# A nanobody against a DUF1844 protein

The target was a DUF1844 domain-containing protein from an Acidobacteriota bacterium, and the sequence used may represent one domain of it.

Target sequence: MSHPTWHELYNAALIEFDLAKLPERVEATCQAIHQHRVQKGHTLSAEERKELDDALRVLFTLMQRAA

The site was largely helical. It combined nonpolar target residues, including Y10, L14, F17, V58 and L62, with charged ones such as E47, K50 and D54. The binder, a 126-residue nanobody, met this surface with its three complementarity-determining loops, CDR1 to CDR3.

Starting design: QVQLQESGGGLVQAGGSLTLSCAVSGLTSSTYAVGWFRQAPGKEREFVAAIIWSVDYPYYTDSVKGRFTISRDNAKNTVFLQMNSLKPEDTAVYYCAAKLLGPSPNPEREENYDYWGQGTQVTVSS

Predicted structure:
């Protein structure tokens, strides 16, 4: 069984309607994004870096609606 | 099945304002984003703005930031593009499009959009 990509975790967080579960999904996605940055290191393109930064901003906004 | 219908296009003087509307039907929990693209004569279609559906988070291309605002109504079935300080280079056919959840979260790439409207003409005269 393969582990989910950060894209898959991101999609799961965006459709999570149970607000009690949302922090866990967002945390898992943030951890996957961090691990992706570490794994890629200096090979991340500017476009890919923007994509990861934008995803984090969306997740932050998503968490704010839970408050 | 997602369907989109644009309205609100027309002729406006430079410096003026116009609001485009996109009526969206058939939305599901798999809808990721609704956005606007535009195509000027002789040019490729380009990204203008998008809203991430679950959180109402907006994206804008650089040339429209501060001038255009994307939003949607309380029922979340209509997306608006408020266009202020219009310039002749904003003249184009404007298309509304919907993107489903998928492997790329980038709402700026038109190839990732699954459903398209027919377009509405915006003409900005000097």
């Amino acid at each position: 069984m393969s582990h989910p990509t950060w894209h898959e975790l991101y999609n799961a967080a965006l459709i999570e309607f149970d607000l009690a579960k949302l922090p866990e999904r967002v945390e898992a996605t943030c951890q996957a994004i961090h691990q992706h940055r570490v794994q890629k290191g200096h090979t991340l393109s500017a476009e890919e870096r923007k994509e990861l930064d934008d995803a984090l901003r969306v997740l932050f906004t998503l968490m704010q609606r839970a408050a | 099945q997602v369907q989109l219908q644009e309205s609100g296009g027309g002729l406006v003087q430079a410096g003026g304002s116009l609001t485009l509307s996109c009526a969206v039907s058939g939305l599901t929990s798999s809808t990721y984003a609704v956005g606007w693209f535009r195509q000027a004569p002789g040019k490729e279609r380009e990204f203008v703005a998008a809203i991430i559906w679950s959180v109402d988070y907006p994206y804008y291309t650089d040339s429209v930031k501060g001038r255009f605002t994307i939003s949607r109504d309380n029922a979340k079935n209509t997306v608006f593009l408020q266009m202020n300080s219009l310039k002749p280079e904003d003249t184009a056919v404007y298309y509304c499009a919907a993107k489903l959840l998928g492997p790329s979260p980038n709402p700026e790439r038109e190839e990732n959009y699954d459903y398209w409207g027919q377009g509405t003409q915006v003409t900005v005269s000097s």

Residues are numbered sequentially along each chain, not by an antibody scheme. All structures and binding effects were computed rather than measured, and may be mistaken. Each variant carried one binder substitution and was compared with the working design, the best obtained up to that point.

## The three loops across the site

The first substitution was P103->E in CDR3, where the proline's backbone formed a hydrogen bond with target H7. Predicted affinity stayed about the same, and proline was retained. Glutamate made the same bond, probably because a main-chain contact does not require one particular side chain.

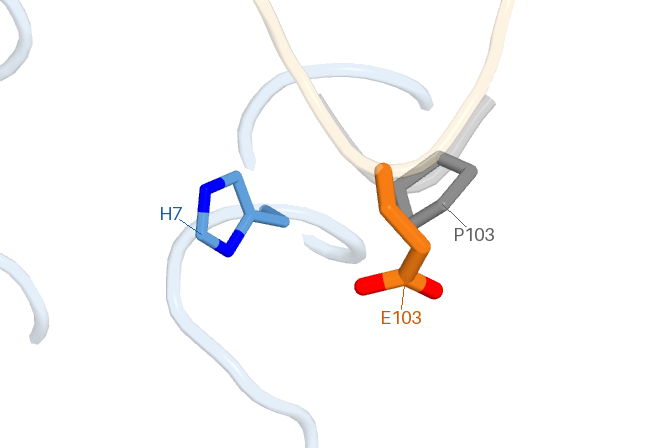
P103->E beside target H7, with the old side chain in gray, the new one in orange and target residues in blue. In every panel, a dashed line is a polar contact in that particular model; a bond that most other predictions lack is treated as absent in the text.

In CDR2, Y57->N replaced a tyrosine lying against target R57 and V58. The substitution was predicted to destabilize the complex. The variant could not be placed reliably on the target, but asparagine plausibly lacked the broad surface with which a ring covers neighboring side chains.

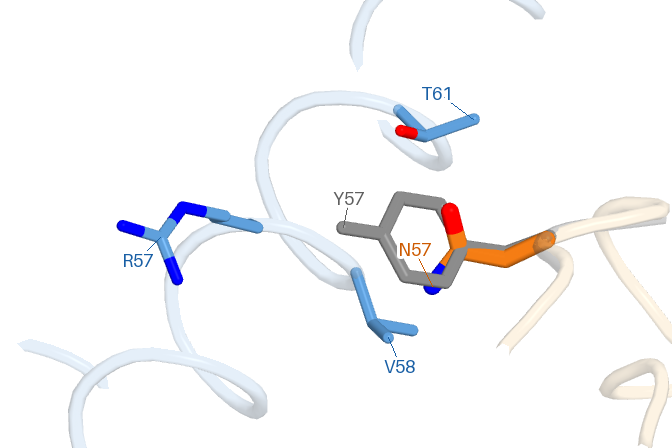
Y57->N, overlaid on the earlier pose, with target R57, V58 and T61.

N106->V altered a CDR3 residue that only grazed target E47 and E51. With valine in place, modelled binding was weaker than in the working design. Its binding geometry was uncertain, and the slight original contacts did not explain the loss.

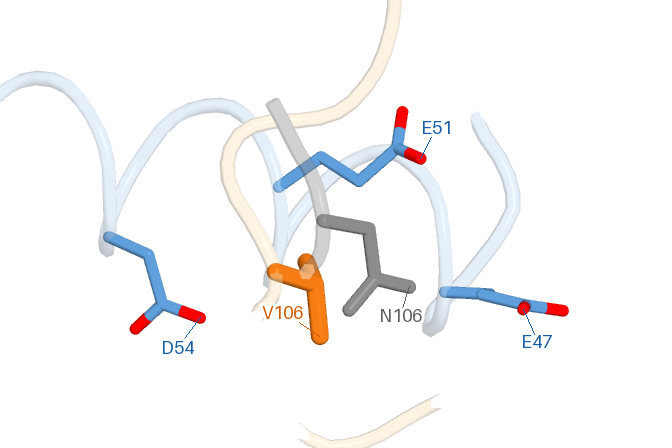
N106->V with target E47, E51 and D54.

S29->E changed a CDR1 serine resting against target F17. Predicted affinity fell, and no dependable arrangement of the complex emerged. A longer, charged side chain may have been a poor neighbor for the aromatic ring.

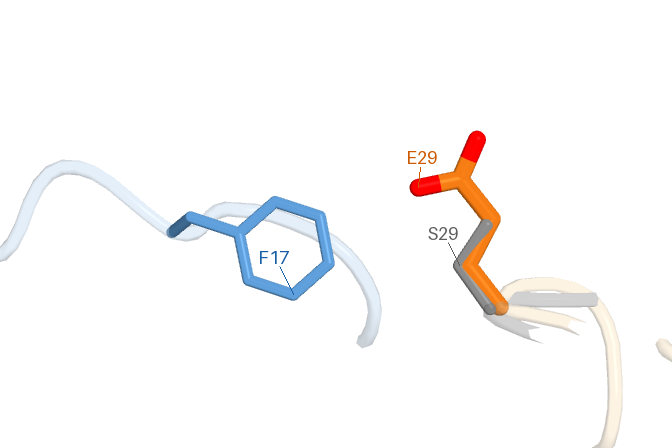
S29->E beside target F17.

P103->F returned to the proline whose backbone bonded to target H7. The computed complex was less stable, and its geometry was unclear. Since glutamate had been tolerated, the bulk or hydrophobicity of phenylalanine was a likelier cause than the removal of proline.

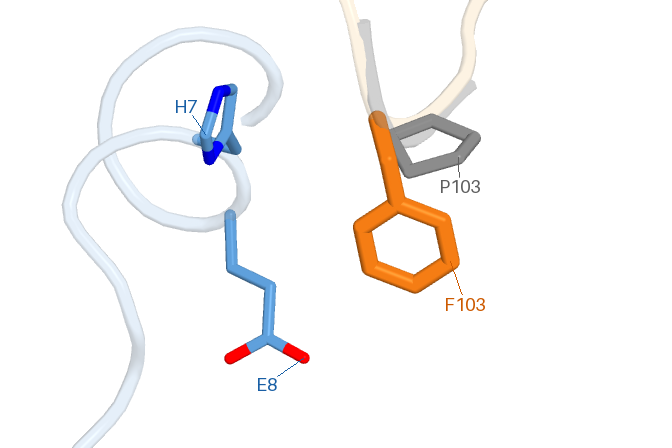
P103->F with target H7 and E8.

P105->E replaced a CDR3 proline nestled among target W6, H7, Y10 and E51. The variant was predicted to engage the target less well, with no trustworthy placement. Losing the compact ring could have been responsible, perhaps aggravated by a negative charge near target E51.

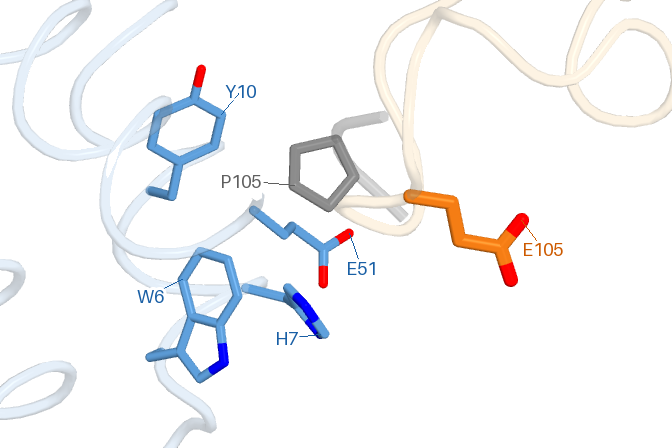
P105->E, overlaid on the earlier pose, with target W6, H7, Y10 and E51.

## CDR2 and its neighbors on the target

Y57->R again removed the binder tyrosine that covered target R57 and V58. Predicted affinity dropped, and the variant's position was unresolved. Charge repulsion from target R57 was possible, but neutral asparagine had also fared worse, pointing to loss of the ring as the common cause.

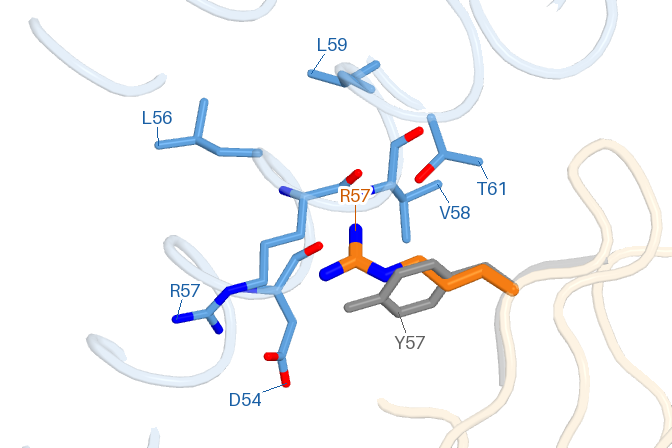
Y57->R, overlaid on the earlier pose, with target residues including D54, R57, V58 and T61.

I52->T exchanged an isoleucine touching target V58 for a smaller, more polar residue. This destabilized the modelled complex and left the docking in doubt. Threonine kept the branched shape but presumably offered too little hydrocarbon to the valine.

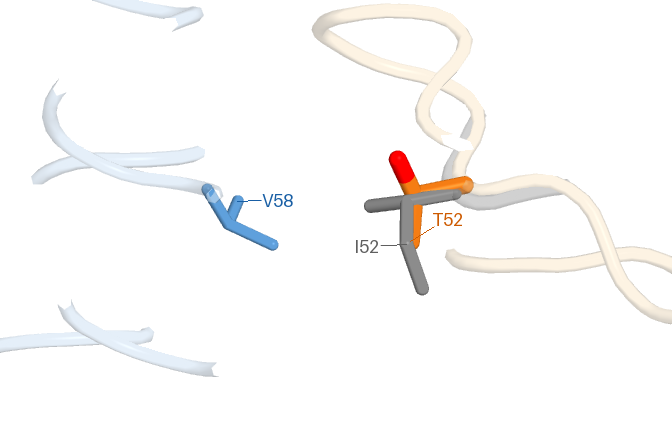
I52->T, overlaid on the earlier pose, with target V58.

S54->R lengthened a binder side chain that had only brushed target L14 and R65. With arginine in place, predicted binding was far stronger, and this variant became the working design. The arginine hydrogen-bonded to the backbone of target L14 and E16 and lay against target F17 and L62. It probably suited the spot because its long stem could meet nonpolar side chains while its tip donated hydrogen bonds to carbonyl oxygens beyond serine's reach.

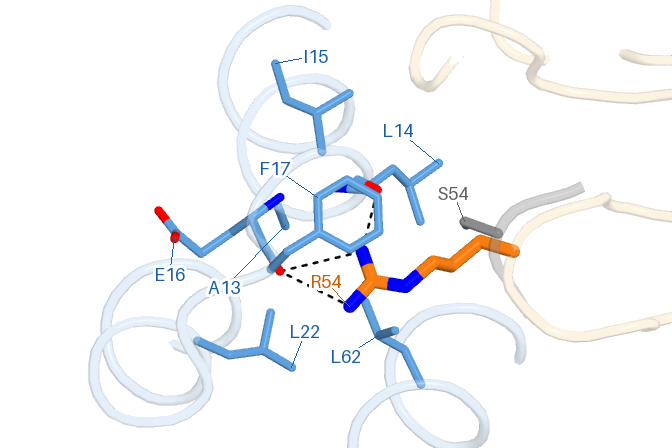
S54->R with target residues including L14, E16, F17 and L62.

## CDR3 near target K50 and E51

E108->L removed a binder glutamate that formed a salt bridge with target K50, although it also sat near the like-charged target D54. Predicted affinity fell sharply. Leucine found no lasting contact, suggesting that the salt bridge was worth much more than any relief from repulsion.

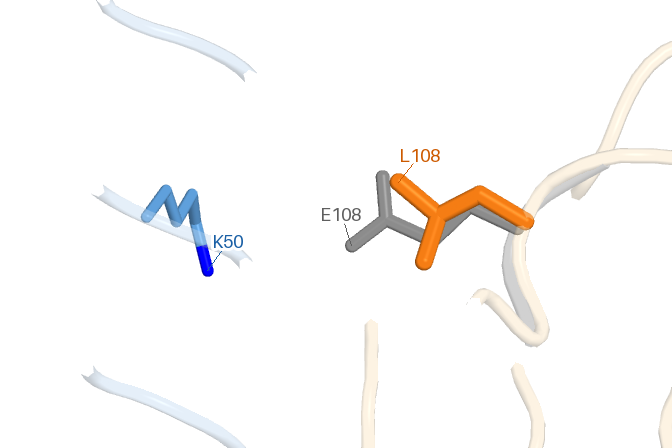
E108->L beside target K50.

P105->L put a larger nonpolar residue in place of the proline among target W6, H7, Y10 and E51. The computed complex was greatly destabilized. Leucine still touched the three aromatic residues and added a backbone hydrogen bond to target E51, so the contacts alone did not account for the loss. Proline may have been needed to hold the loop in shape.

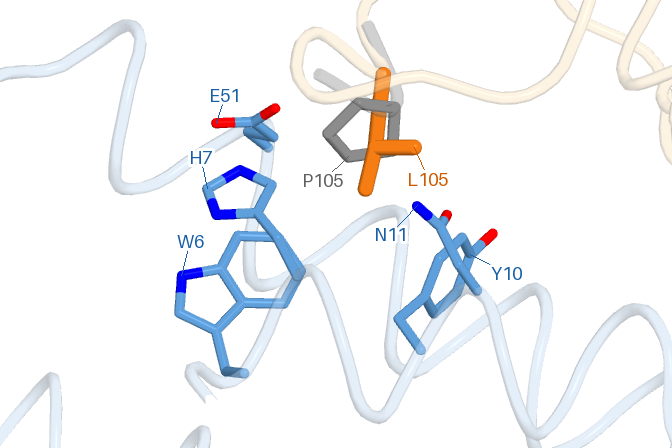
P105->L with target W6, H7, Y10, N11 and E51.

Next door, S104->F replaced a serine in marginal contact with target E51. Modelled engagement was poorer than in the working design. The phenylalanine made no persistent contact, so it may have added exposed nonpolar bulk for no return.

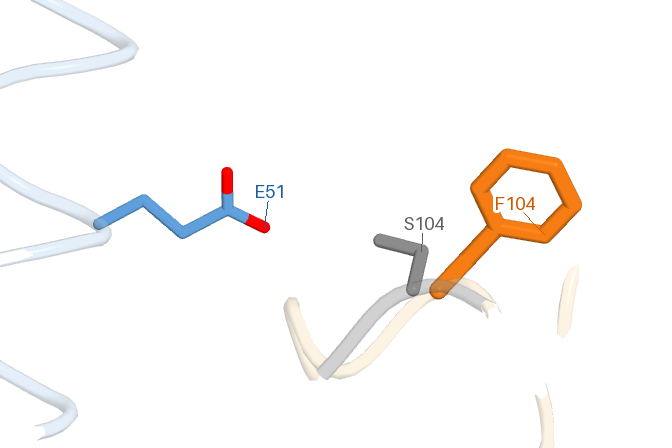
S104->F beside target E51.

## CDR2 and CDR3 along the helices

V55->I enlarged a CDR2 valine that touched target T61 and L62 and made a backbone hydrogen bond to target R65. Predicted affinity went down. Isoleucine kept these contacts and reached target V58, while binder R54 gained a bond to the backbone of target A13, binder Y57 met target T61, and binder S104 bonded to target E51. However, binder I52 lost target V58, and binder Y57 lost target R57. The extra methyl group appeared to displace neighbors that were already well seated.

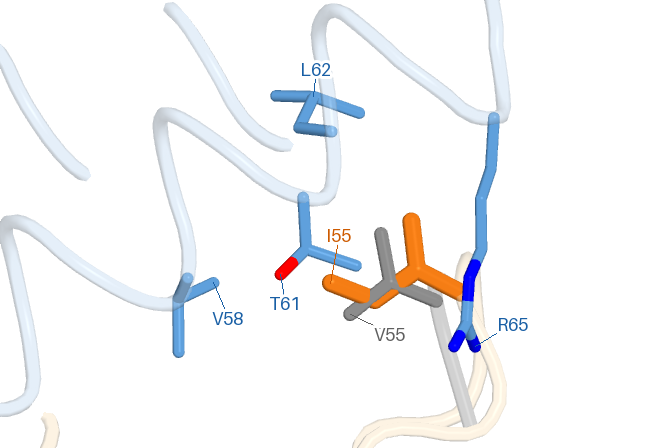
V55->I with target V58, T61, L62 and R65.

Y59->G deleted a CDR2 side chain that leaned on target D54. The substitution was predicted to destabilize the complex. Glycine had no regular contact with the target, and probably both uncovered that patch and loosened the binder's backbone.

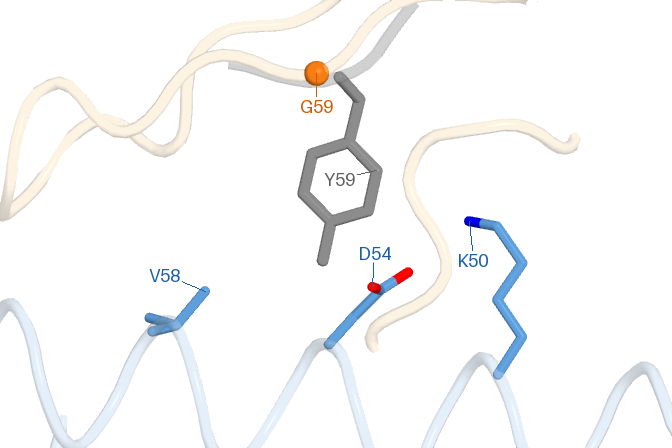
Y59->G with target K50, D54 and V58.

P105->M gave a flexible side chain to the CDR3 position surrounded by target W6, H7, Y10 and E51. With methionine there, predicted binding was far weaker. It kept all those neighbors, reached target N11 and made a backbone hydrogen bond to target E51. Three different replacements had now fared worse, which suggested that proline's rigidity and compact shape mattered more than additional contact.

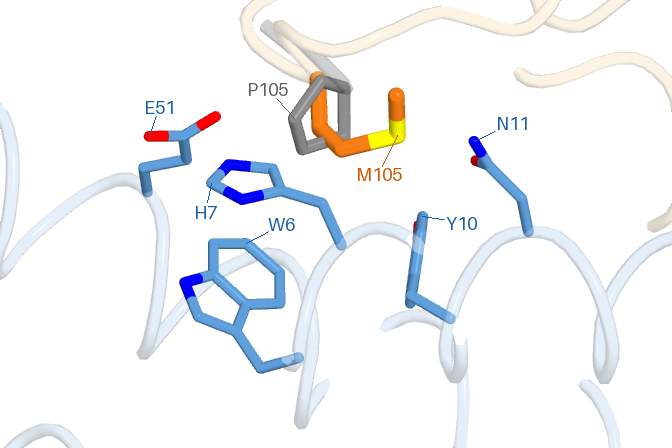
P105->M with target W6, H7, Y10, N11 and E51.

R109->N removed the CDR3 arginine that formed a salt bridge with target E47. Predicted affinity declined. The short, neutral asparagine made no stable contact, and a new hydrogen bond from binder S104 to target E51 apparently did not compensate for the missing charge pair.

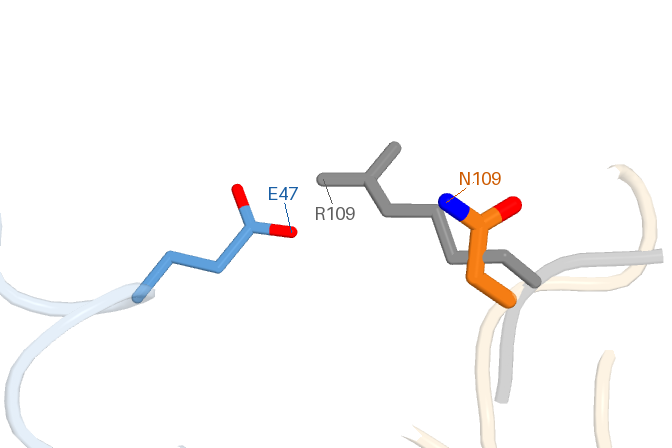
R109->N beside target E47.

## Around target L14 and the interface rim

L101->F replaced a CDR3 leucine in contact with target N11 and L14. The substitution stabilized the computed complex and was carried into the working design alongside S54->R. Phenylalanine kept both contacts and extended to target I15, so its broader ring probably covered more of this nonpolar patch.

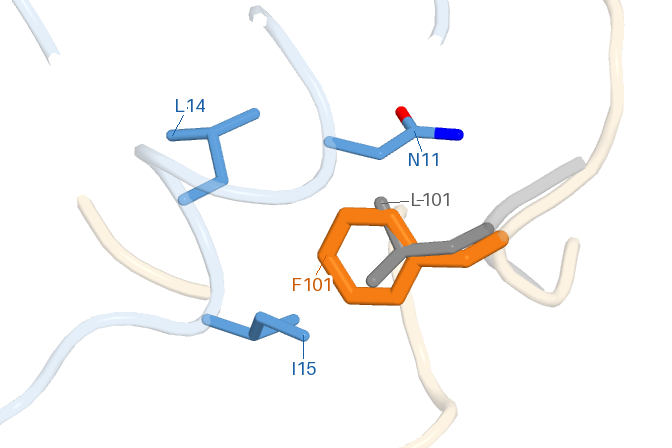
L101->F with target N11, L14 and I15.

E110->R reversed the charge of a CDR3 residue with no sustained target contact. The variant was predicted to engage the target about as well as the working design, which kept its glutamate. Arginine also stayed clear of the target, consistent with a position outside the interface.

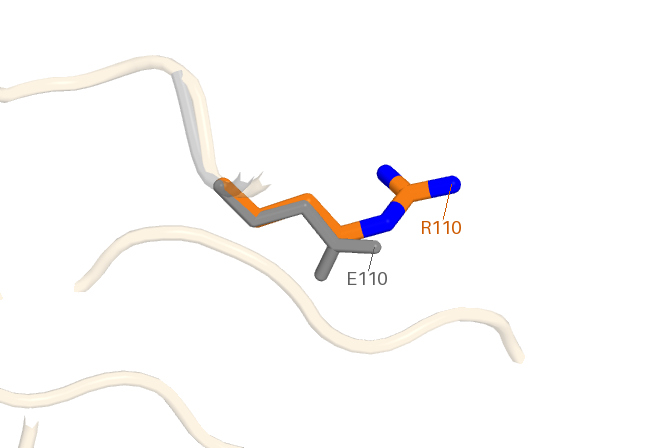
Close-up of E110->R, with no target residue near enough to be drawn.

R54->F replaced the binder arginine that bonded to the backbone of target L14 and E16 and rested against target L14, F17 and L62. Predicted affinity fell steeply, and no reliable binding arrangement was found. Phenylalanine offered bulk but no side-chain hydrogen-bond donor. Together with the result for serine, this implied that the position needed both reach and a polar tip.

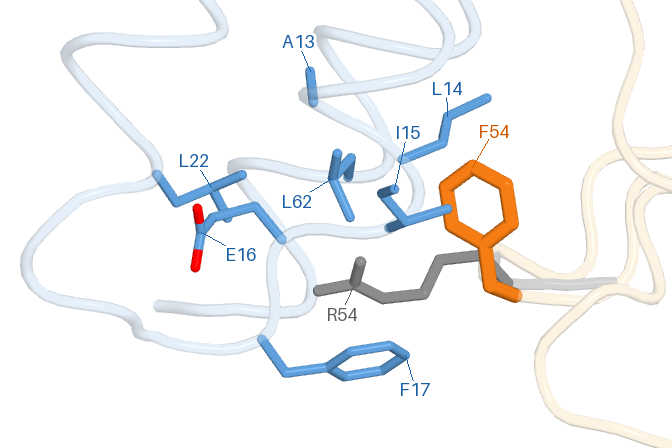
R54->F, overlaid on the earlier pose, with target residues including L14, E16, F17 and L62.

## The complete interface

The best design combined S54->R and L101->F. Its predicted binding was far better than that of the starting design, and its interface was modelled with confidence.

Final design: QVQLQESGGGLVQAGGSLTLSCAVSGLTSSTYAVGWFRQAPGKEREFVAAIIWRVDYPYYTDSVKGRFTISRDNAKNTVFLQMNSLKPEDTAVYYCAAKLFGPSPNPEREENYDYWGQGTQVTVSS

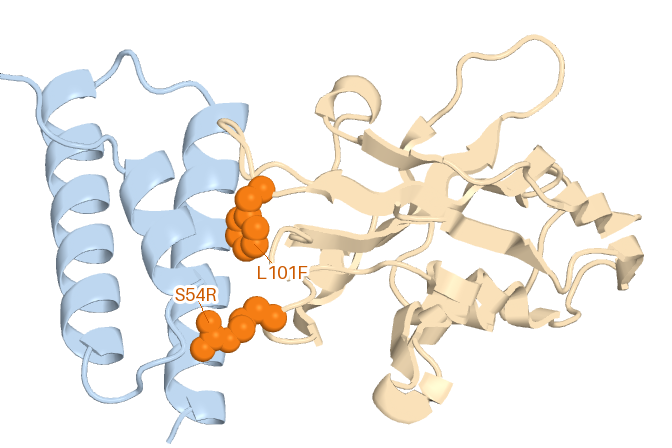
The final complex, with the target in pale blue, the binder in pale orange and the side chains that differ from the start as orange spheres.

The predictions favored a long hydrogen-bond donor, arginine, at binder position 54, reaching the backbone of target L14 and E16. They also favored phenylalanine at binder position 101, spread over target N11, L14 and I15. Binder Y32 bonded to target Y10 and touched target L14, while the backbones of binder G102 and P103 bonded to target N11 and H7, although Y32 and G102 were never varied.

Along the target's C-terminal helix, the models preferred a close fit from binder I52 and V55, with tyrosines at binder positions 57 and 59. In CDR3 they preferred proline at 105 against target W6, H7 and Y10, a negative charge at 108 for target K50, and a positive charge at 109 for target E47.

The changes to avoid, by these predictions, were removing those rings or salt bridges, shrinking binder I52, enlarging binder V55, and placing phenylalanine at binder positions 54, 103 or 104. Glutamate at binder position 29 and valine at 106 were also disfavored. Added contacts tended to improve predicted binding only when they left the existing packing and, probably, the loop shape intact.